# Mutational analysis of a minibinder against a scarab beetle prefoldin subunit

A site built from helices, strands and loops poses a mixed chemical problem: a binder has to cover nonpolar side chains without leaving nearby charges and backbone groups short of partners. The target here was such a site on a prefoldin subunit from Scarabaeidae, paired with a 67-residue minibinder.

Target sequence: MNIVDNKIKEYENFLEDVLKKDLREIDIKLNQSVEKYEEWENLQNTIRIWQTLNEKDLKMLVPLGNNINVNATAEDYDKLLVDIGVGCLLEMSFEEALKYSNIRMKVVKKDIDHYRQLAVHVKVKMKLVLLGINELILTK

Starting binder sequence: GRIIPRPSKKARRKVRRALRRLNRGIKRLQRKIASGDDTPETREQLKQAQKQYLYVLRFGPEIFERQ

The predicted pose of the binder on its target:
């Protein structure tokens, strides 16, 4: 393997072991942020649907996980307990929960935009490395 | 506005886990509807999951605190 082939291999290893790894890690964080955003959207959609339902009683079996099920029997409620982080729940009206979720979604959207920008930067570096490899191949 | 009881860390964690599982189920049903698998049965399942989600939001902390 000559000096040029060794440089090509080094660039290929950098592409596979560093840049592609960085991109996968960024994609994981991006997906986690998108999931958080979708959870807030589901809260909002659920509140809006509940406000339009003609039948507002809760007579159903509610699965809680770990083989725990509860018969739901409440007929009227107008408040929610919303997870505000740090292990705290805050009692909110539906209107307050919609406003709070809008604020949280703006914060999460900034995270999504941040990770998308990081992915673009890594992809640009990957393209430059590929162009460098191609240049080395052409000058062999 | 009213004074809100402060649930234990264990109860809050259990509520969060239950809500995440229900949210994943809701998301799955919404994707089925969006992909064209839109049946009255799927829509009823979605409505029930959303009702369950609201119940856990409102009453989950009290239920898990008693456990």
């Amino acid at each position: 393997m000559n000096i040029v082939d060794n440089k090509i291999k080094e660039y290929e290893n950098f592409l596979e072991d560093v840049l592609k790894k960085d991109l996968r890690e960024i994609d994981i964080k991006l997906n986690q942020s998108v999931e958080k955003y979708e959870e807030w959207e589901n809260l909002q959609n659920t509140i809006r649907i509940w406000q339009t339902l003609n039948e507002k009683d809760l007579k159903m079996l509610v699965p809680l996980g770990n083989n725990i099920n509860v018969n739901a029997t409440a007929e009227d409620y107008d408040k929610l307990l919303v997870d505000i982080g740090v292990g705290c729940l805050l009692e909110m009206s539906f209107e307050e929960a919609l406003k709070y979720s809008n604020i949280r979604m703006k914060v999460v959207k900034k995270d999504i935009d941040h990770y998308r920008q990081l992915a673009v930067h890594v992809k640009v570096k990957m393209k430059l490395v590929l162009l460098g490899i191609n240049e080395l191949i052409l000058t062999k | 506005g009213r004074i809100i009881p402060r649930p234990s860390k264990k109860a809050r964690r259990k509520v969060r886990r239950a809500l995440r599982r229900l949210n994943r189920g809701i998301k799955r049903l919404q994707r089925k509807i969006a992909s064209g698998d839109d049946t009255p049965e799927t829509r009823e399942q979605l409505k029930q999951a959303q009702k369950q989600y609201l119940y856990v939001l409102r009453f989950g902390p009290e239920i898990f605190e008693r456990q």

All structures and binding outcomes were computational estimates, and none was measured. Each variant was compared with the parent sequence, meaning the best design up to that point. Residues belong to the binder unless identified as the target's.

## 1. K27→R + Y55→D

The K27→R + Y55→D variant ranked lower than the parent sequence and was dropped. K27, in the first helix, had formed a salt bridge with target E38, while Y55, in the second, had rested against target L58, V62 and A72. The variant could not be placed reliably. A carboxylate would probably be costly in that nonpolar patch, although the two mutations were not separated.

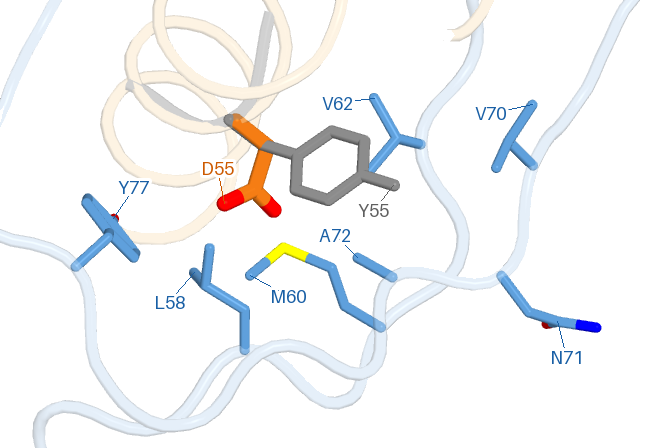
Y55→D overlaid on the earlier pose near target L58, V62 and A72, with the old side chain gray, the new one orange and target residues blue. Throughout, dashed lines are the polar contacts of just the one model drawn; the text follows the consensus of the predictions, so the two can differ.

## 2. Y53→F + P61→D

Y53→F + P61→D left the ranking about the same, and the parent sequence was kept. Without its hydroxyl, the ring at position 53 shifted from target T46 to the more hydrophobic L43. Farther along the second helix, aspartate only grazed target L89, where proline had packed, and K47 gained contact with target L53. These changes may have been minor or may have offset each other.

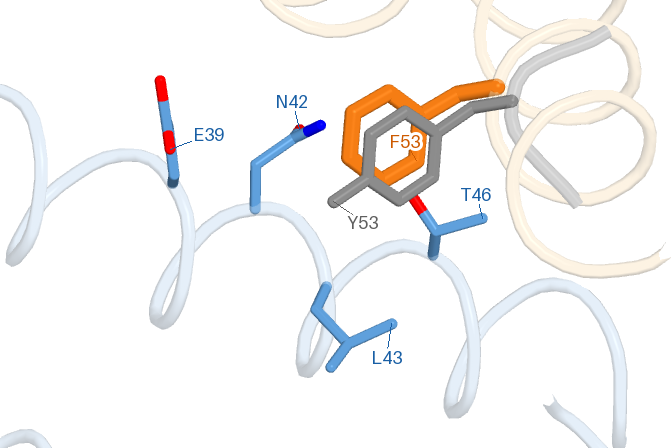
Y53→F with target E39, N42, L43 and T46.

## 3. R2→H + K27→F

Combining R2→H + K27→F made little difference to predicted binding, and neither mutation was retained. R2, on the binder's strand, had formed a salt bridge with target E91, as K27 had with target E38. Neither replacement is normally charged, which suggested that these ion pairs were dispensable, though the variant's pose was uncertain.

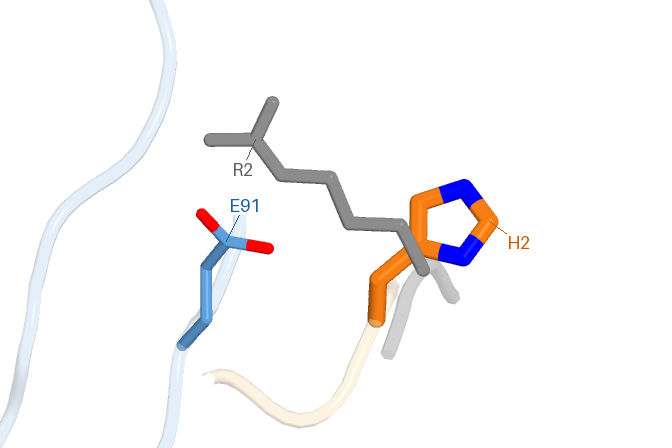
R2→H overlaid on the earlier pose beside target E91.

## 4. Q50→R + K51→L

Q50→R + K51→L ranked about level with the parent sequence, which stayed in place. In the second helix, Q50 had lain against target I49, and K51 against target W50, L58 and M60. Leucine might substitute for the hydrocarbon portion of lysine, but no dependable model of the complex was available to support this.

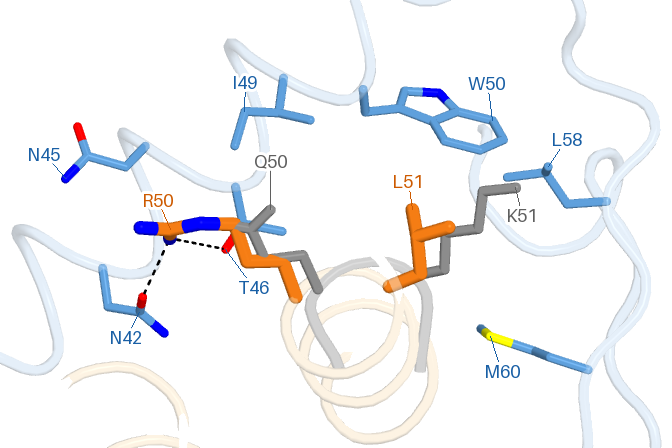
Q50→R + K51→L with target I49, W50, L58 and M60.

## 5. K51→R + R66→K

The exchange K51→R + R66→K was predicted to diminish binding and was discarded. Both mutations preserved charge, and the resulting pose was unresolved. Because R66 had made no consistent target contact, position 51 was the likelier cause: a broad guanidinium group may fit less well than lysine or leucine among target W50, L58 and M60.

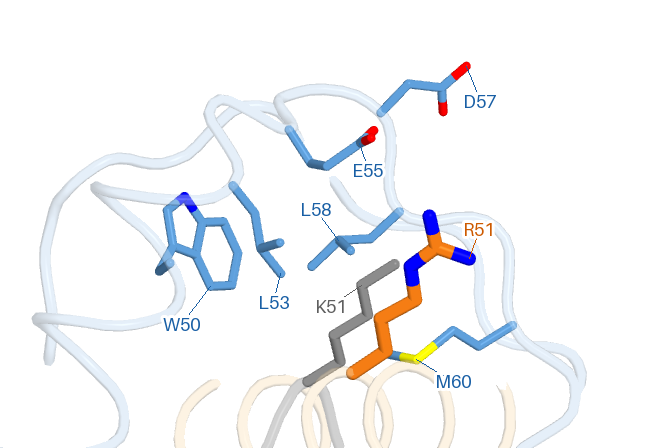
K51→R with target W50, L53, E55, D57, L58 and M60.

## 6. R2→M

On its own, R2→M was essentially neutral in the ranking and was not adopted. Methionine offers a long, flexible side chain but cannot reproduce the salt bridge to target E91. Its contacts could not be assigned with confidence, yet the result again implied that a positive charge was not required here.

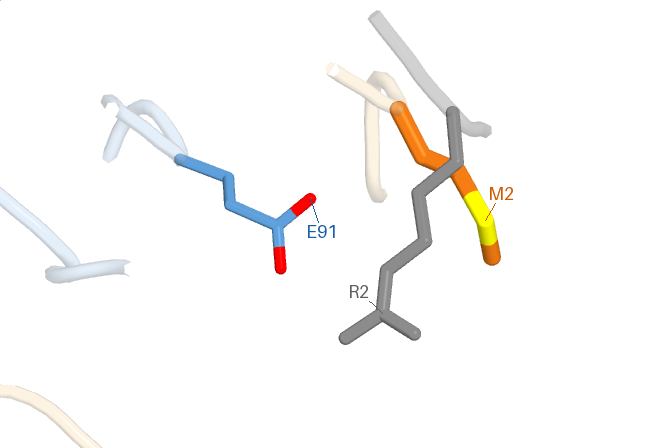
R2→M overlaid on the earlier pose beside target E91.

## 7. P61→I

P61→I was expected neither to help nor to hurt, so proline remained. Isoleucine leaned on target L89 as proline had, and K47 picked up contact with target L53. Together with the earlier aspartate variant, this suggested a tolerant position.

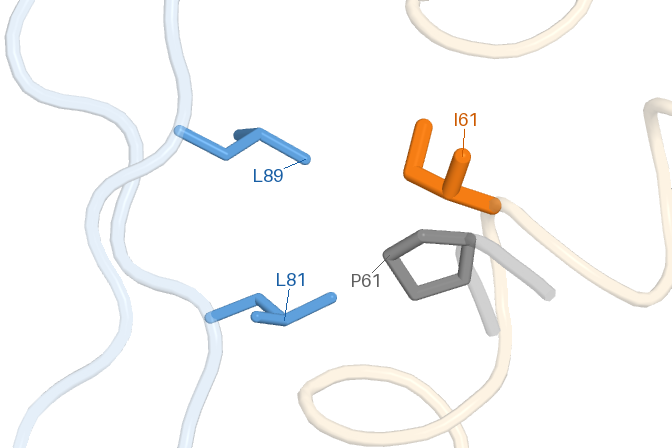
P61→I with target L81 and L89.

## 8. R20→S + Q30→Y

With R20→S + Q30→Y, the rank hardly moved, and the parent sequence was unchanged. Both positions lay in the first helix, where R20 had only brushed target E39 and Q30 had lacked a stable partner. There may have been little to lose, and the model was too uncertain to show whether tyrosine found a new contact.

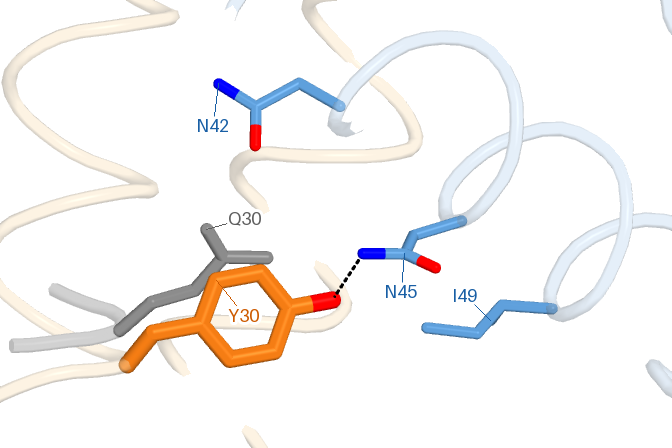
Q30→Y with target N42, N45 and I49.

## 9. K47→R + L54→M

The K47→R + L54→M variant ranked much like the parent sequence and was set aside. Arginine settled against target L53, which lysine had scarcely reached. L54 had contacted target W50, Y77 and L80; methionine kept target W50 and L80, left Y77, and reached T46, I47 and F94. Elsewhere, K51 met target L53 and R58 formed a salt bridge with target E91. The contacts did not explain why this broader packing brought no gain.

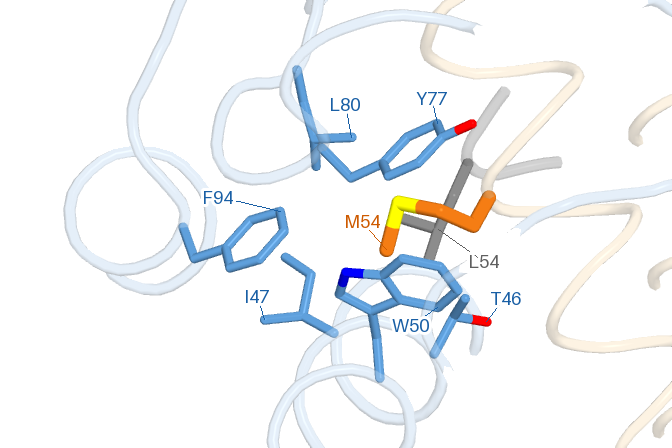
L54→M with target T46, I47, W50, Y77, L80 and F94.

## 10. I4→V + Y55→F

No clear change in rank followed I4→V + Y55→F, and the pair was not kept. I4, on the strand, had covered target L81, while Y55 had occupied the patch formed by target L58, V62 and A72. The new pose was unreliable, but both replacements are nonpolar, and phenylalanine, unlike aspartate, could plausibly preserve the ring's packing.

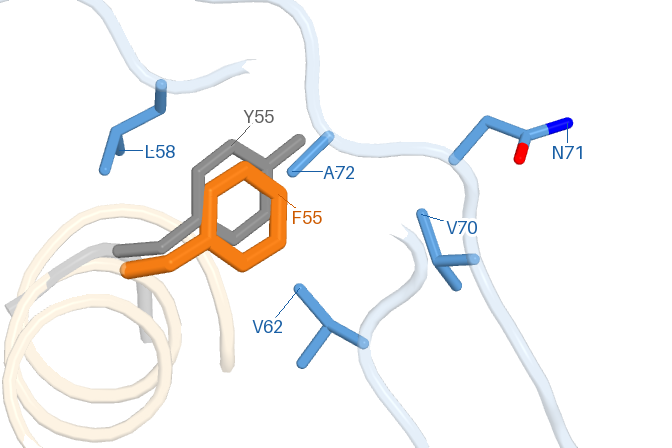
Y55→F with target L58, V62, V70, N71 and A72.

## 11. Q50→F

Q50→F ranked higher and was carried into the parent sequence. Phenylalanine contacted target I49 as glutamine had, and a nonpolar side chain probably suited that neighbor better than an amide did. K47 also gained contact with target L53, while R58 moved its packing from target Y77 to L80 and formed a salt bridge with target E91. Part of the benefit may therefore have been indirect.

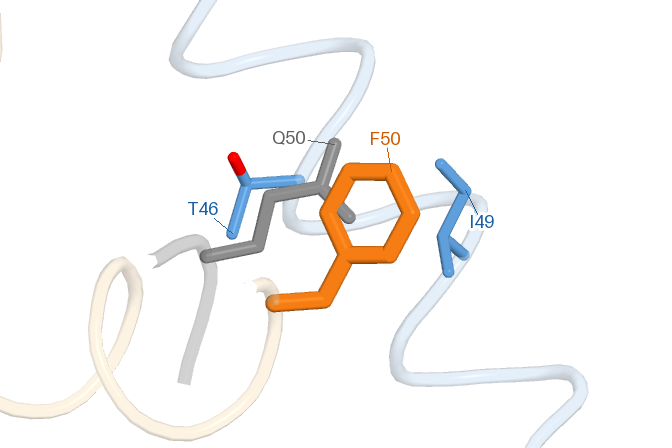
Q50→F with target T46 and I49.

## 12. R2→F + K47→R

Against the new parent sequence, R2→F + K47→R ranked worse and was rejected. R2 had packed against target E91 and shared a backbone hydrogen bond with it, and K47 had touched target L53. No trustworthy pose emerged. Since K47→R had been tolerated earlier, the rigid aromatic ring at position 2 was a possible cause, but the different backgrounds left this open.

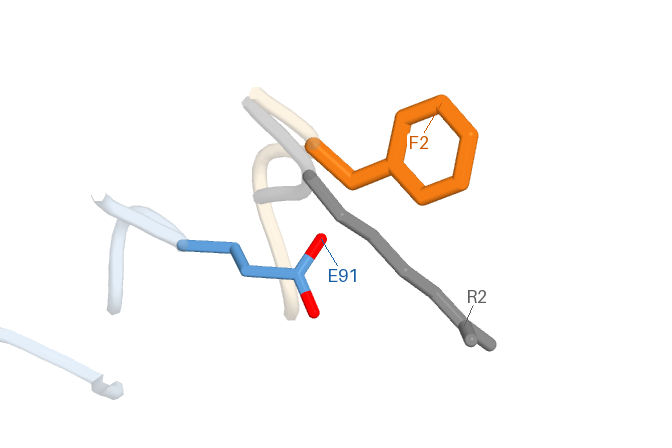
R2→F beside target E91.

## 13. R6→Q + K47→N

R6→Q + K47→N was predicted to boost binding, and both mutations were carried forward. In the loop after the strand, glutamine replaced arginine's salt bridge to target D83 with a hydrogen bond. It kept the packing and backbone hydrogen bond to target G87, and also lay against target C88 and L89. The shorter N47 left target L53 and only skimmed target I49.

Elsewhere, N23 gained a hydrogen bond to target N42 and L54 gained contact with target L80, while P7 lost contact with target L89 and K51 lost a salt bridge to target E55. A closer fit of the loop along the target strand was a plausible explanation, though neither mutation could be credited alone.

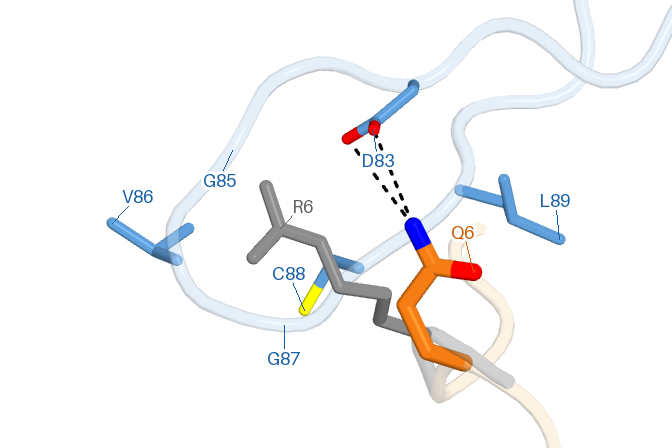
R6→Q with target D83, G87, C88 and L89.

## 14. Q30→M + R58→A

Introducing Q30→M + R58→A was expected to hurt, so the parent sequence was retained. Q30 had made marginal contact with target N45, and methionine found no lasting partner. R58 had hydrogen-bonded to the backbone of target K79 and packed against target L80, whereas alanine touched target Y77 instead. Losing arginine's reach and hydrogen-bond donors probably mattered, although position 30 may have contributed.

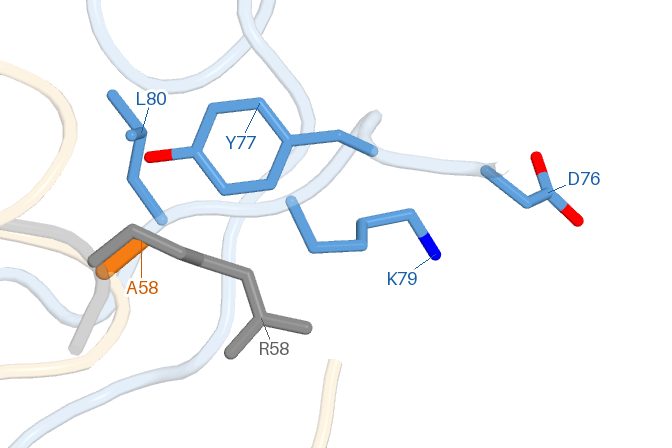
R58→A with target D76, Y77, K79 and L80.

## 15. F50→A

F50→A ranked far higher, and this variant became the parent sequence. The ring had spread across target N45, T46 and I49, of which alanine retained only I49. Y53 lost contact with target N42, but the first helix engaged more fully: R20 formed a salt bridge with target E39, N23 packed against target N42, and Q30 hydrogen-bonded to target N45.

Both phenylalanine and alanine offered target I49 a nonpolar partner in place of the original glutamine. Alanine may have done so while leaving room for the binder's helices to seat better against the target helix.

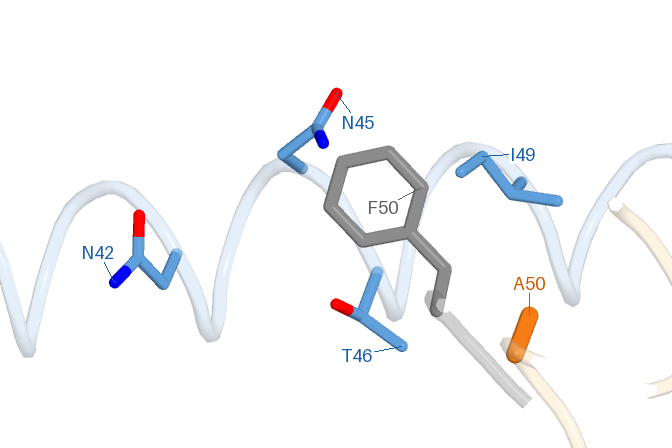
F50→A with target N42, N45, T46 and I49.

## 16. L54→I + F64→L

L54→I + F64→L ranked on a par with the parent sequence and was not taken up. Isoleucine preserved the contacts with target T46, W50, L80 and F94 and added target Y77. Leucine at position 64 met target L64 as phenylalanine had. A18, I63 and Q67 gained contacts with target L64, V70 and I68, respectively, while K51 parted from target K56 and Q52 from target P63. Both positions appeared to accept another hydrophobic shape.

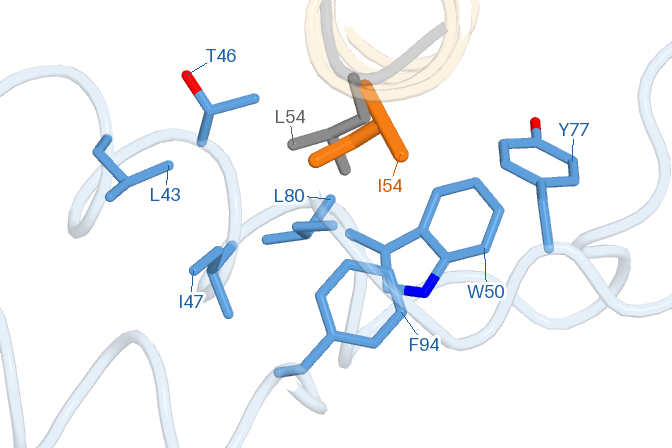
L54→I with target T46, W50, Y77, L80 and F94.

## The final design

The best design was variant 15, which differed from the start by R6→Q + K47→N + Q50→A. It ranked far better than the starting binder, and its interface was predicted with confidence.

Final binder sequence: GRIIPQPSKKARRKVRRALRRLNRGIKRLQRKIASGDDTPETREQLNQAAKQYLYVLRFGPEIFERQ

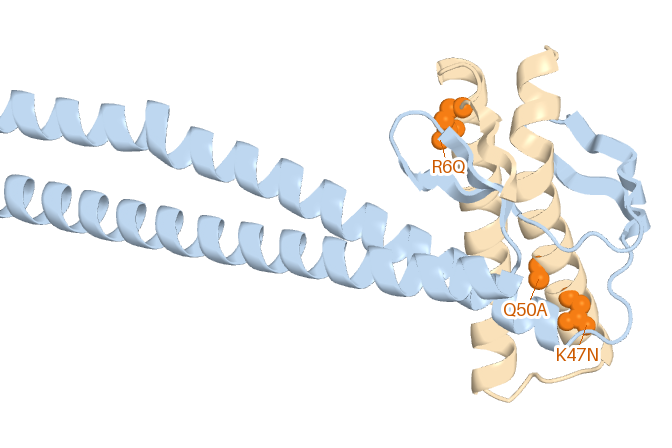
The whole final complex, with the target pale blue, the binder pale orange and side chains that differ from the start shown as orange spheres.

## What this target wants from a binder

The predictions favored a hydrophobic face on the second helix. This included a flexible or branched nonpolar side chain at position 54 against target W50, L80 and F94, and an aromatic ring at 55 against target L58, V62 and A72. The clearest preference was at position 50, where a small nonpolar residue facing target I49 ranked far above a bulky one. K51 and Q52 combined packing with hydrogen bonds to the target backbone, and R58 reached both target L80 and E91.

Polar contacts flanked this face in the favored model. R16 and R20 paired with target E39, while the amides N23 and Q30 bonded to target N42 and N45. The binder's strand made backbone hydrogen bonds with target L89 and E91, and Q6, favored jointly with N47, engaged target D83 and G87.

Position 61 appeared tolerant, and position 2 did not seem to need a charge. The predictions argued against aspartate at 55, arginine at 51, alanine at 58 and phenylalanine at 2, although each was tested only alongside another mutation. Additional contacts did not reliably raise the rank, and the largest predicted gain came from making a side chain smaller.